Researcher: How does a nanobody grip a site where greasy side chains and a stretch of backbone lie among charged residues? The target is antibiotic biosynthesis monooxygenase from Oceanidesulfovibrio marinus.

Target sequence: MIVWHSLWQRRLVRAAHSHAKEHATRRPLMSNEPVIVLAMLKFKGPIPQSVLDYLPEVVAKTRAEEGCNSYVPHVPMDGEANQIYLHESWRSKEDLDIHLKTPHLQKLVEVAGPHLAADLDVTLWKSAL

Starting nanobody: QVQLVESGGGSVQAGGSLRLSCAASGNISSIGGYGWFRQGPGKEREGVASINRRSDITYYTDSVKGRFTISQDNAKNTIYLQMNSLKPEDTAMYFCAGTLRKYLIGVHPDSYDYWGRGTQVTVSS

Structure prediction before any mutation:
């Protein structure tokens, strides 16, 4: 049902010279431009035990997805544990869209959604460098 | 600006079905997603369901999960709410809403930027 969106020298050779063999000029750029997701799950109170119990499963299944470079939930170092910060890296926007439709993410949304204090605004980022 | 116009409301007996439509026009490219909301007599406006415009990802509140289905036809810029197994407590003014946020999960009214005028749904016991 509902899917959480809380959700990274090639020489330029124009002609084959008699000695230099130039293979394919360029590879697709997909491997060089991952999609970073930053998302905060902010709960009305302490993180629900049902969410904590499910986290290992959704993390494992998400990390097994071909397009997932990384998927890391965080909790605050200090203070009340009332939020989870997800930092994710995806091979492409298409791979993120596939993830967003998976049963394991949909289950996270179902388990966590009723307890959230605010709507989850999933934002996509790229490296500034 | 975005304009949202709801239709399809009406009266139905408990257990019945209705299909609401919302026609979106104007600067549609600015919209990241749509939601349905409702406001019953003497109650605050509450969320019902949402759908992401690009990905079709949906969210439902617990009270309608399994009974209501949100969908969209982006070629027609129209959003639908199929309401099955209707109950008297579903009686409300239903509003279509649009958000500028690209990937929003949820149906808090403060997350939505554009609103229709609503269509009345009345479910009699």
């Amino acid at each position: 049902m509902i899917v959480w969106h809380s959700l990274w020298q090639r020489r330029l050779v124009r002609a084959a010279h008699s000695h230099a063999k130039e293979h394919a000029t360029r590879r697709p750029l997909m491997s060089n431009e991952p999609v970073i997701v930053l998302a905060m799950l902010k709960f009305k109170g302490p993180i629900p035990q049902s969410v904590l119990d499910y986290l290992p499963e959704v993390v494992a299944k998400t990390r097994a997805e071909e397009g997932c470079n990384s998927y890391v939930p965080h909790v605050p170092m200090d203070g009340e544990a009332n939020q989870i910060y997800l930092h994710e890296s995806w091979r492409s926007k298409e791979d993120l869209d596939i993830h967003l439709k998976t049963p394991h993410l949909q289950k996270l949304v179902e388990v966590a959604g009723p307890h959230l204090a605010a709507d989850l605004d999933v934002t996509l980022w790229k490296s500034a460098l | 600006q975005v304009q949202l116009v709801e239709s399809g409301g009406g009266s139905v007996q408990a257990g019945g079905s209705l299909r609401l439509s919302c026609a979106a026009s104007g600067n549609i490219s600015s919209i990241g997603g749509y939601g349905w909301f409702r406001q019953g007599p003497g109650k605050e406006r509450e969320g019902v369901a949402s759908i992401n415009r690009r990905s079709d990802i949906t969210y439902y509140t617990d009270s309608v999960k399994g009974r209501f289905t949100i969908s969209q036809d982006n070629a027609k810029n129209t959003i639908y709410l199929q309401m099955n197994s209707l109950k008297p407590e579903d009686t409300a003014m239903y509003f279509c809403a649009g958000t500028l946020r690209k990937y929003l999960i949820g149906v808090h009214p403060d997350s939505y930027d554009y609103w229709g005028r609503g269509t009345q749904v009345t479910v009699s016991s």

Modeller: It has to cover the nonpolar surface while giving buried polar groups a partner, here mainly with its CDR2 and CDR3 loops. All structures and binding effects that follow are model predictions, with no experiment behind them. Numbering is sequential along each chain, not an antibody scheme.

Researcher: What happens on changing the nanobody's Tyr59 to Lys, in CDR2?

Modeller: The mutant ranks lower. Tyr59 rests against the target's Val109, and with Lys no reliable binding arrangement emerges. A flexible, charged chain is probably a poor substitute for a ring on that nonpolar spot.

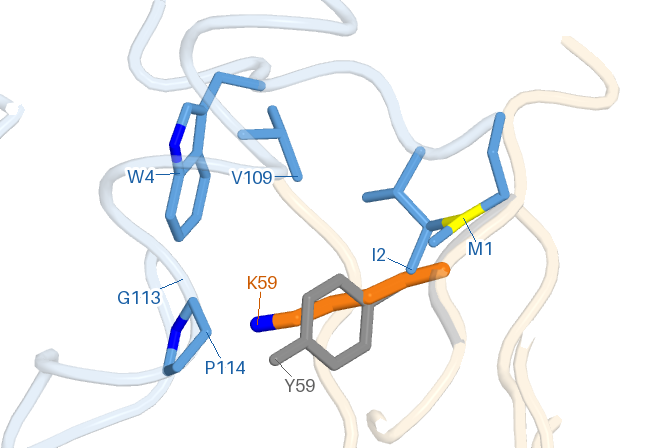
Tyr59 to Lys is overlaid on the earlier pose near Val109 and Pro114, with the old side chain gray, the new one orange and target residues blue. Each close-up shows one of several predicted models, with close polar atoms joined by dashes; the discussion ignores those that don't recur across predictions.

Researcher: And Gly106 to Arg, in CDR3?

Modeller: That is predicted to be severely damaging. Gly106 only grazes the target's Asp119, and the mutant cannot be placed with confidence. Arg might seem a natural partner for Asp, but the loop may lack room for it.

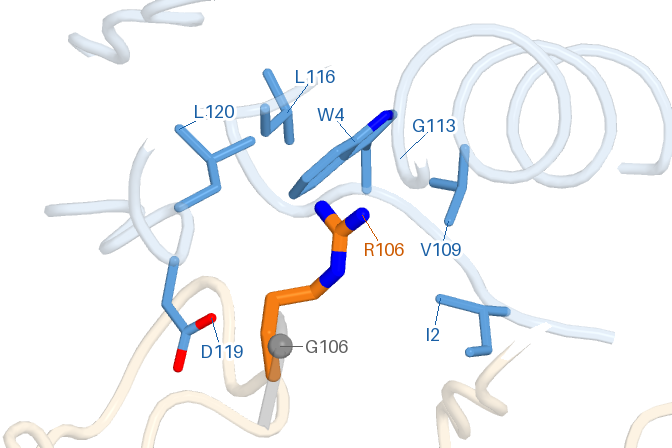
Gly106 to Arg is overlaid on the earlier pose near the target's Asp119 and Leu120.

Researcher: What about Tyr103 to Phe, also in CDR3?

Modeller: It is predicted to be tolerated, ranking about level, so the starting design stays the current lead. Phe gives up the hydrogen bond to the target's Asp97 and the contact with Leu124, but still touches Leu100 and Val122 and pairs backbones with Val122. The hydroxyl appears dispensable.

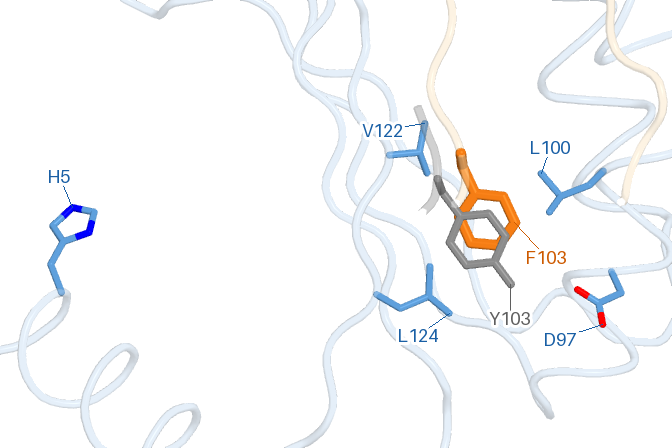
Tyr103 to Phe is shown with the target's Asp97, Leu100, Val122 and Leu124.

Researcher: How does Ile57 to Leu fare in CDR2?

Modeller: It is expected to enhance affinity and becomes the current lead. Ile lies against the target's Leu100, whereas Leu reaches Gln106 and Val109. The nanobody's Thr58 gains a hydrogen bond to that Gln106, its Asp62 meets the target's Pro114, and its Arg54 no longer sits close to the like-charged target Lys93. Moving the branch point outward may let the loop settle more comfortably.

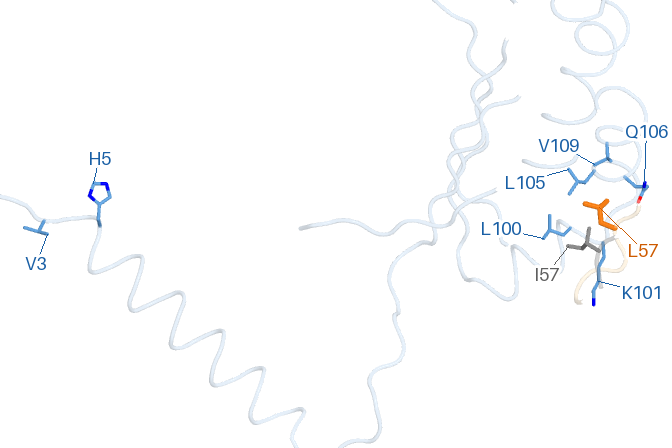
Ile57 to Leu is shown with the target's Leu100, Gln106 and Val109.

Researcher: On that background, what does Gly106 to Ser do?

Modeller: It is predicted to destabilize the complex greatly. The glancing contact with the target's Asp119 gives way to no dependable pose. Since Ser is small, the loop may need a backbone conformation that Gly adopts most easily.

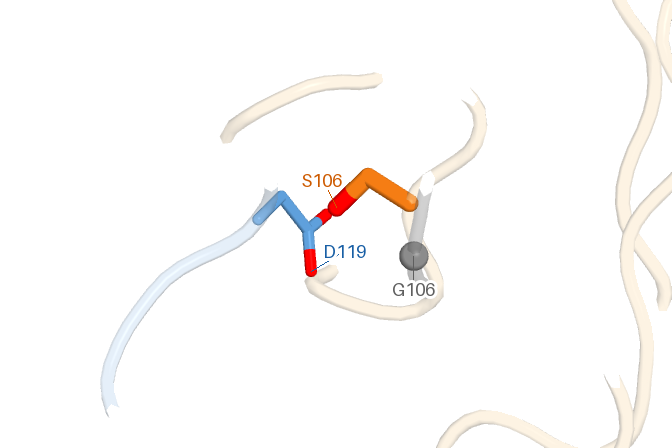
Gly106 to Ser is overlaid on the earlier pose beside the target's Asp119.

Researcher: And Tyr103 to Gly?

Modeller: This mutant ranks far lower, with no convincing placement. Gly has nothing to lay against the target's Leu100, Val122 and Leu124, and its flexibility may also loosen the backbone pairing with Val122.

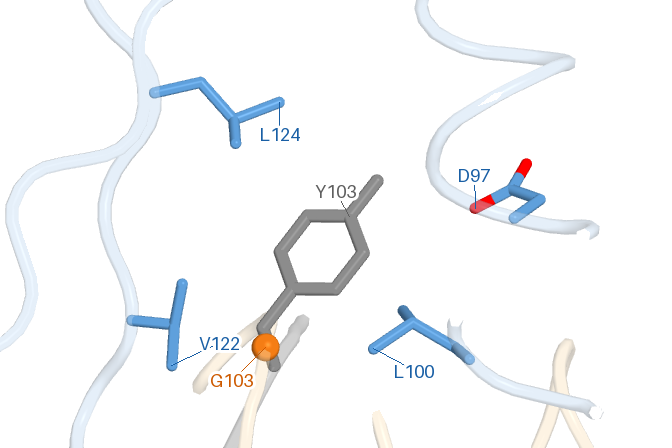
Tyr103 to Gly is overlaid on the earlier pose near the target's Leu100, Val122 and Leu124.

Researcher: What follows from Ile105 to Pro, in CDR3?

Modeller: Affinity is expected to fall sharply. Ile105 nestles against the target's Val109 and Leu120 and makes a backbone hydrogen bond with Leu120, while the mutant's pose is uncertain. Pro lacks an amide hydrogen and constrains the chain, which could disrupt both pairing and packing.

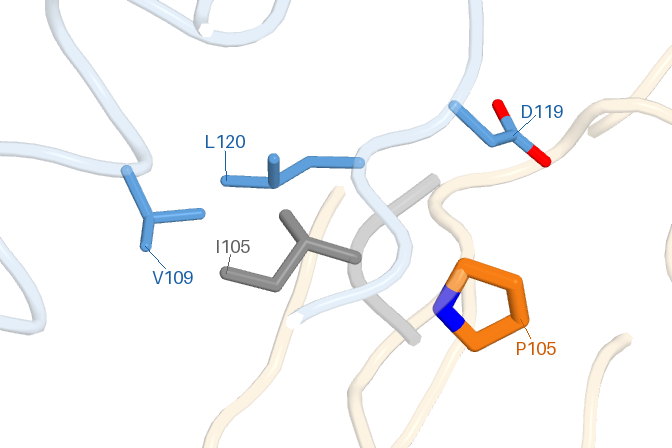
Ile105 to Pro is overlaid on the earlier pose near the target's Val109 and Leu120.

Researcher: Suppose CDR3 takes Arg101 to Lys together with Gly106 to Arg?

Modeller: The pair is predicted to be highly damaging. Arg101 forms a salt bridge with the target's Asp121 and Gly106 skims Asp119, but the mutant has no trustworthy pose. Arg106 alone already ranks far lower on the starting design, so this says little about Lys101.

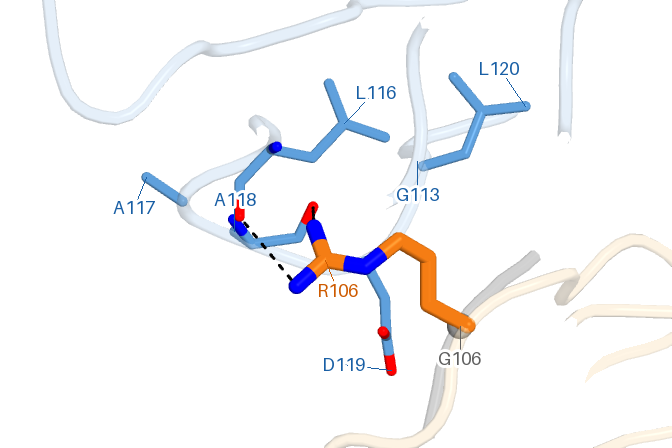
Gly106 to Arg is overlaid on the earlier pose near the target's Ala118, Asp119 and Leu120.

Researcher: What about Tyr103 to Ile?

Modeller: That change is predicted to be advantageous, giving a new current lead. Ile keeps the target's Leu100 and Val122, including the backbone bond, though it misses Leu124. Branched side chains like Ile favor an extended backbone, which may help the pairing. The contacts alone do not explain the gain, as the nanobody's Asp62 also leaves the target's Pro114 and its Arg54 again nears Lys93.

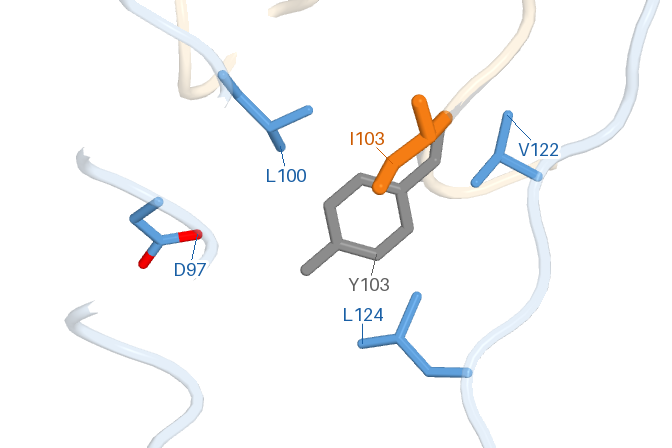
Tyr103 to Ile is shown with the target's Leu100, Val122 and Leu124.

Researcher: And Ser55 to Val in CDR2, combined with Ile103 to Phe?

Modeller: Together they rank far below the current lead. Ser55 touches the target's Leu100, while Val also meets Asp97 and Lys101. Phe103 keeps the Val122 pairing but trades Leu100 for Leu124. Placing nonpolar Val against charged residues may be costly, though neither change can be blamed alone.

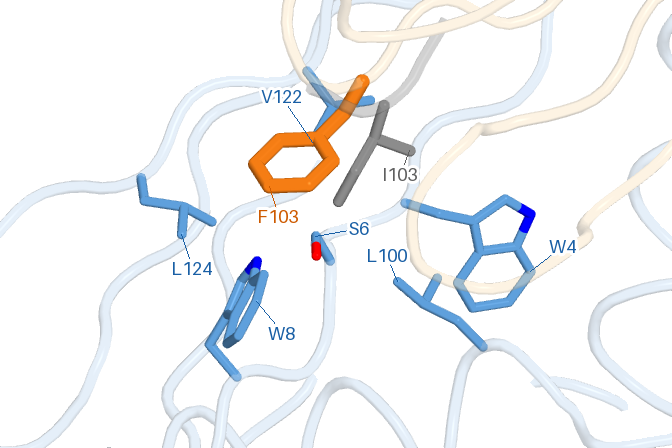
Ile103 to Phe is shown with the target's Leu100, Val122 and Leu124.

Researcher: How does Ile105 to Val do?

Modeller: It is expected to reduce affinity greatly. The pose shifts, and Val has no lasting contact where Ile holds the target's Val109 and Leu120. In CDR2, Ser55 loses the target's Leu100, and Leu57 exchanges Leu105 and Gln106 for Lys101. Val is just one carbon smaller, so the reach of Ile seems important.

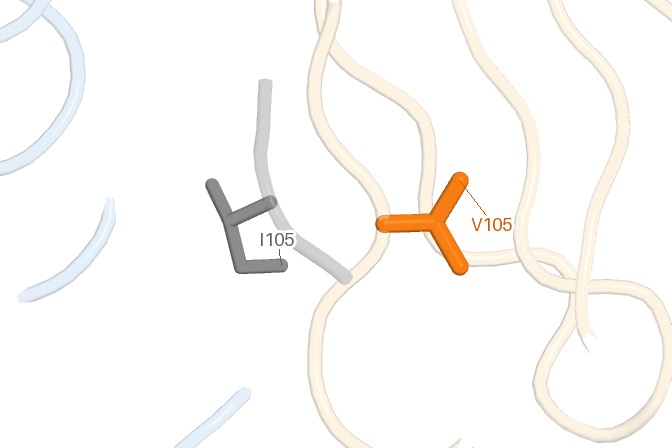
Ile105 to Val is shown with the old binder overlaid on the new pose and no target residue near enough to draw.

Researcher: What about Ser55 to Asn with His108 to Arg, in CDR3?

Modeller: The pair is predicted to stabilize the complex and becomes the current lead. Residue 55 leaves the target's Leu100, hydrogen bonding to Asp97 and, through its backbone, to Lys101. Arg108 keeps the backbone bond that His makes to the target's Asp119, lies along Ala118 and Asp119, and bonds to the backbone of Ala117. Meanwhile the nanobody's Leu57 moves from the target's Leu105, Gln106 and Val109 to Leu100, and its Ile103 reaches Leu124. Both new side chains seem suited to these polar edges, but their contributions cannot be separated.

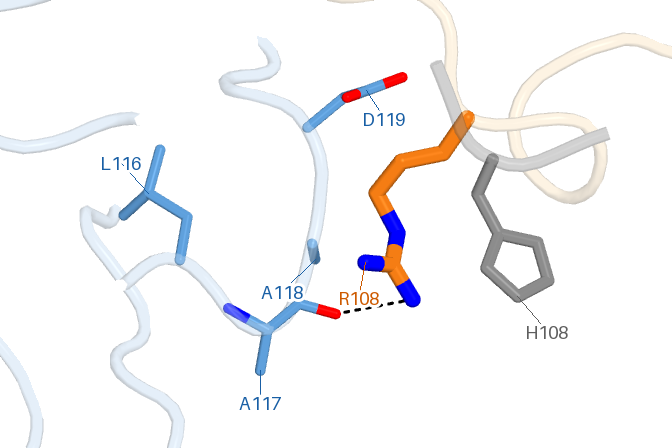
His108 to Arg is shown with the target's Ala117, Ala118 and Asp119.

Researcher: From there, what does Arg108 to Phe do?

Modeller: It ranks lower. Phe spreads over the target's Leu116 through Asp119 and keeps the backbone bond to Asp119, but cannot hydrogen bond to Ala117. The nanobody's Ile103 also loses its pairing with the target's Val122, and its Arg101 trades Asp121 for the Leu120 backbone. Wider nonpolar contact apparently does not repay those losses.

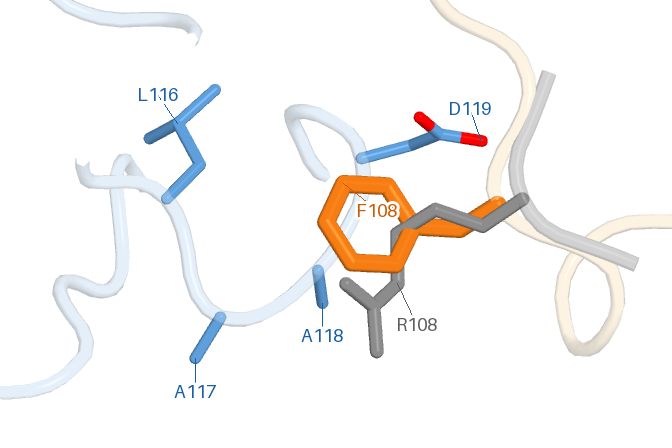
Arg108 to Phe is shown with the target's Leu116, Ala117, Ala118 and Asp119.

Researcher: And Tyr59 to Asn?

Modeller: The predicted damage is large, and no clear pose remains. Short, polar Asn probably cannot cover the target's Val109 as Tyr does. As with Lys, losing the ring looks costly.

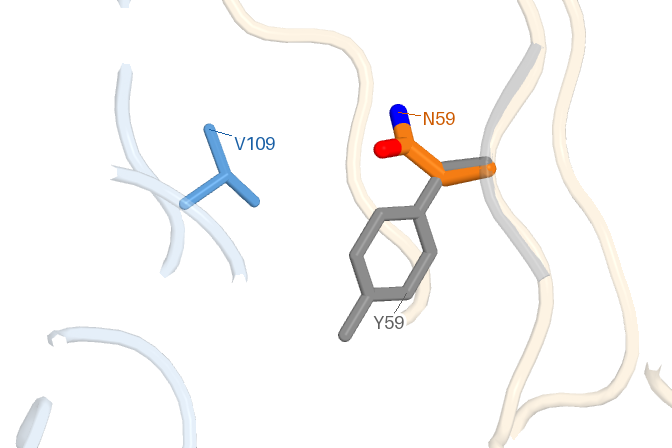
Tyr59 to Asn is overlaid on the earlier pose beside the target's Val109.

Researcher: How about Gly106 to His?

Modeller: This ranks much lower. Gly brushes the target's Asp119, whereas His leaves the placement unresolved. Arg, Ser and His differ widely yet fare alike, suggesting that this position needs the absence of a side chain.

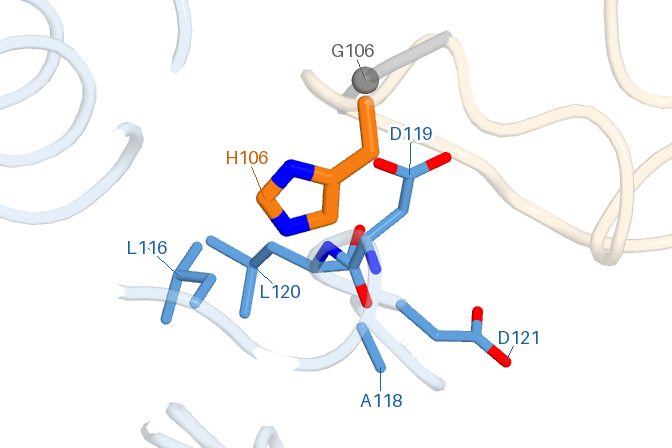
Gly106 to His is overlaid on the earlier pose near the target's Asp119 and Leu120.

Researcher: What of Arg101 to Val with Tyr112 to Ser, both in CDR3?

Modeller: They are predicted to destabilize the complex severely, leaving no credible pose. In the current lead, Arg101 leans on the target's Asp121 and Tyr112 has only marginal contact with Asp119. Losing a positive charge near those acids could matter, as could losing a ring that may support the loop.

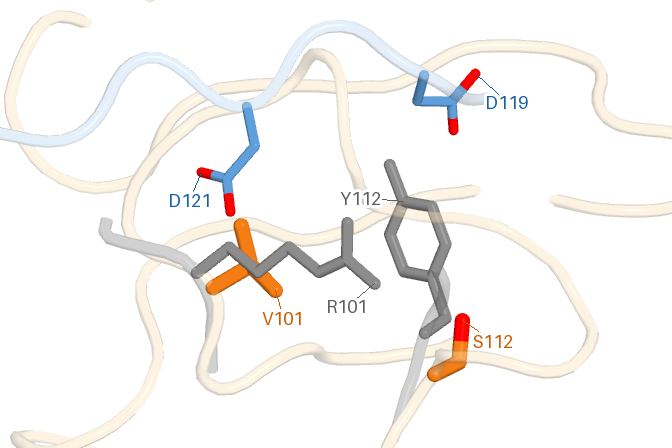
Arg101 to Val and Tyr112 to Ser are overlaid on the earlier pose near the target's Asp119 and Asp121.

Researcher: And Ile105 to Asn?

Modeller: A large loss of affinity is expected, with no settled arrangement. Asn is similar in size but would put a polar amide where Ile meets the target's Val109 and Leu120. Taken with Pro and Val, this suggests that both shape and hydrophobicity matter.

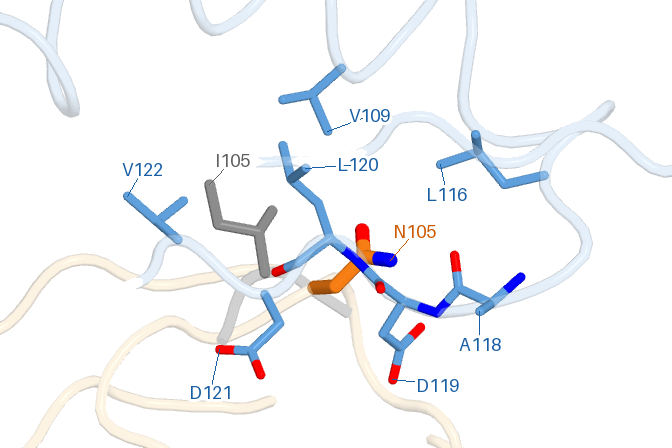
Ile105 to Asn is overlaid on the earlier pose near the target's Val109 and Leu120.

Researcher: What about Arg54 to Asn in CDR2, with Arg108 to Ser?

Modeller: The mutant ranks below the current lead. Asn54 escapes the like charge of the target's Lys93, but loses Arg's salt bridge with Asp97 and makes no consistent contact. Ser108 hydrogen bonds to the target's Asp119 but gives up Ala117 and Ala118. Either loss could be responsible.

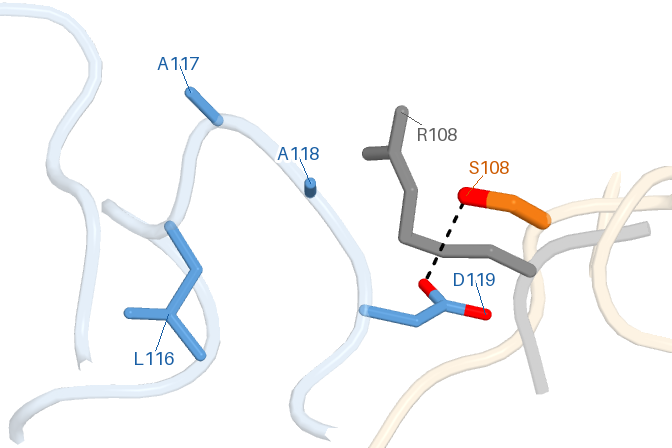
Arg108 to Ser is shown with the target's Ala117, Ala118 and Asp119.

Researcher: Which design comes out best overall?

Modeller: The one carrying Ser55 to Asn, Ile57 to Leu, Tyr103 to Ile and His108 to Arg. It ranks far above the start, with a confidently predicted interface.

Its sequence: QVQLVESGGGSVQAGGSLRLSCAASGNISSIGGYGWFRQGPGKEREGVASINRRNDLTYYTDSVKGRFTISQDNAKNTIYLQMNSLKPEDTAMYFCAGTLRKILIGVRPDSYDYWGRGTQVTVSS

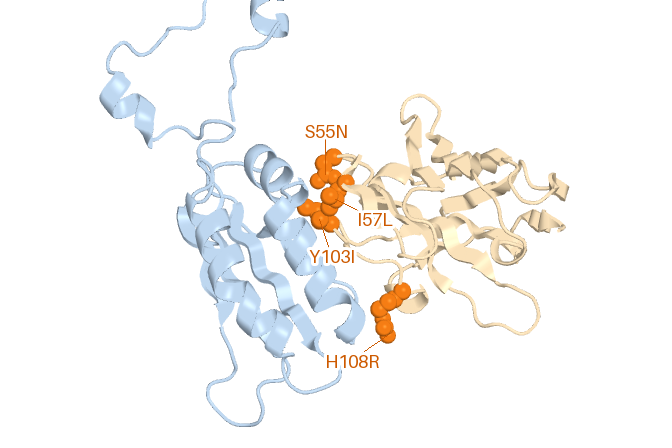
The whole final complex is shown with the target pale blue, the binder pale orange and the changed side chains as orange spheres.

Researcher: So what does this target want from a binder?

Modeller: The predictions favor a CDR3 that pairs backbones with the target's Leu120 and Val122 while covering the nonpolar surface alongside. That means Ile105 on the target's Val109 and Leu120, a hydrophobic residue at 103, preferably Ile, on Leu100, Val122 and Leu124, and Gly at 106. From CDR2, they favor Tyr59 over the target's Val109 and Leu at 57.

At the edges they favor polar partners: Arg108 along the target's Ala117 to Asp119, Arg54 and Asn55 by Asp97, and Arg101 by Asp121, although the evidence for 54, 55 and 101 comes only from paired changes. The nanobody's Val107 backbone and Ser111 also bond to the target's Asp119, but go untested.

They disfavor a side chain at 106, Gly at 103, a shorter, polar or Pro residue at 105, Lys or Asn at 59, and trading Arg108's hydrogen bonding for an aromatic ring.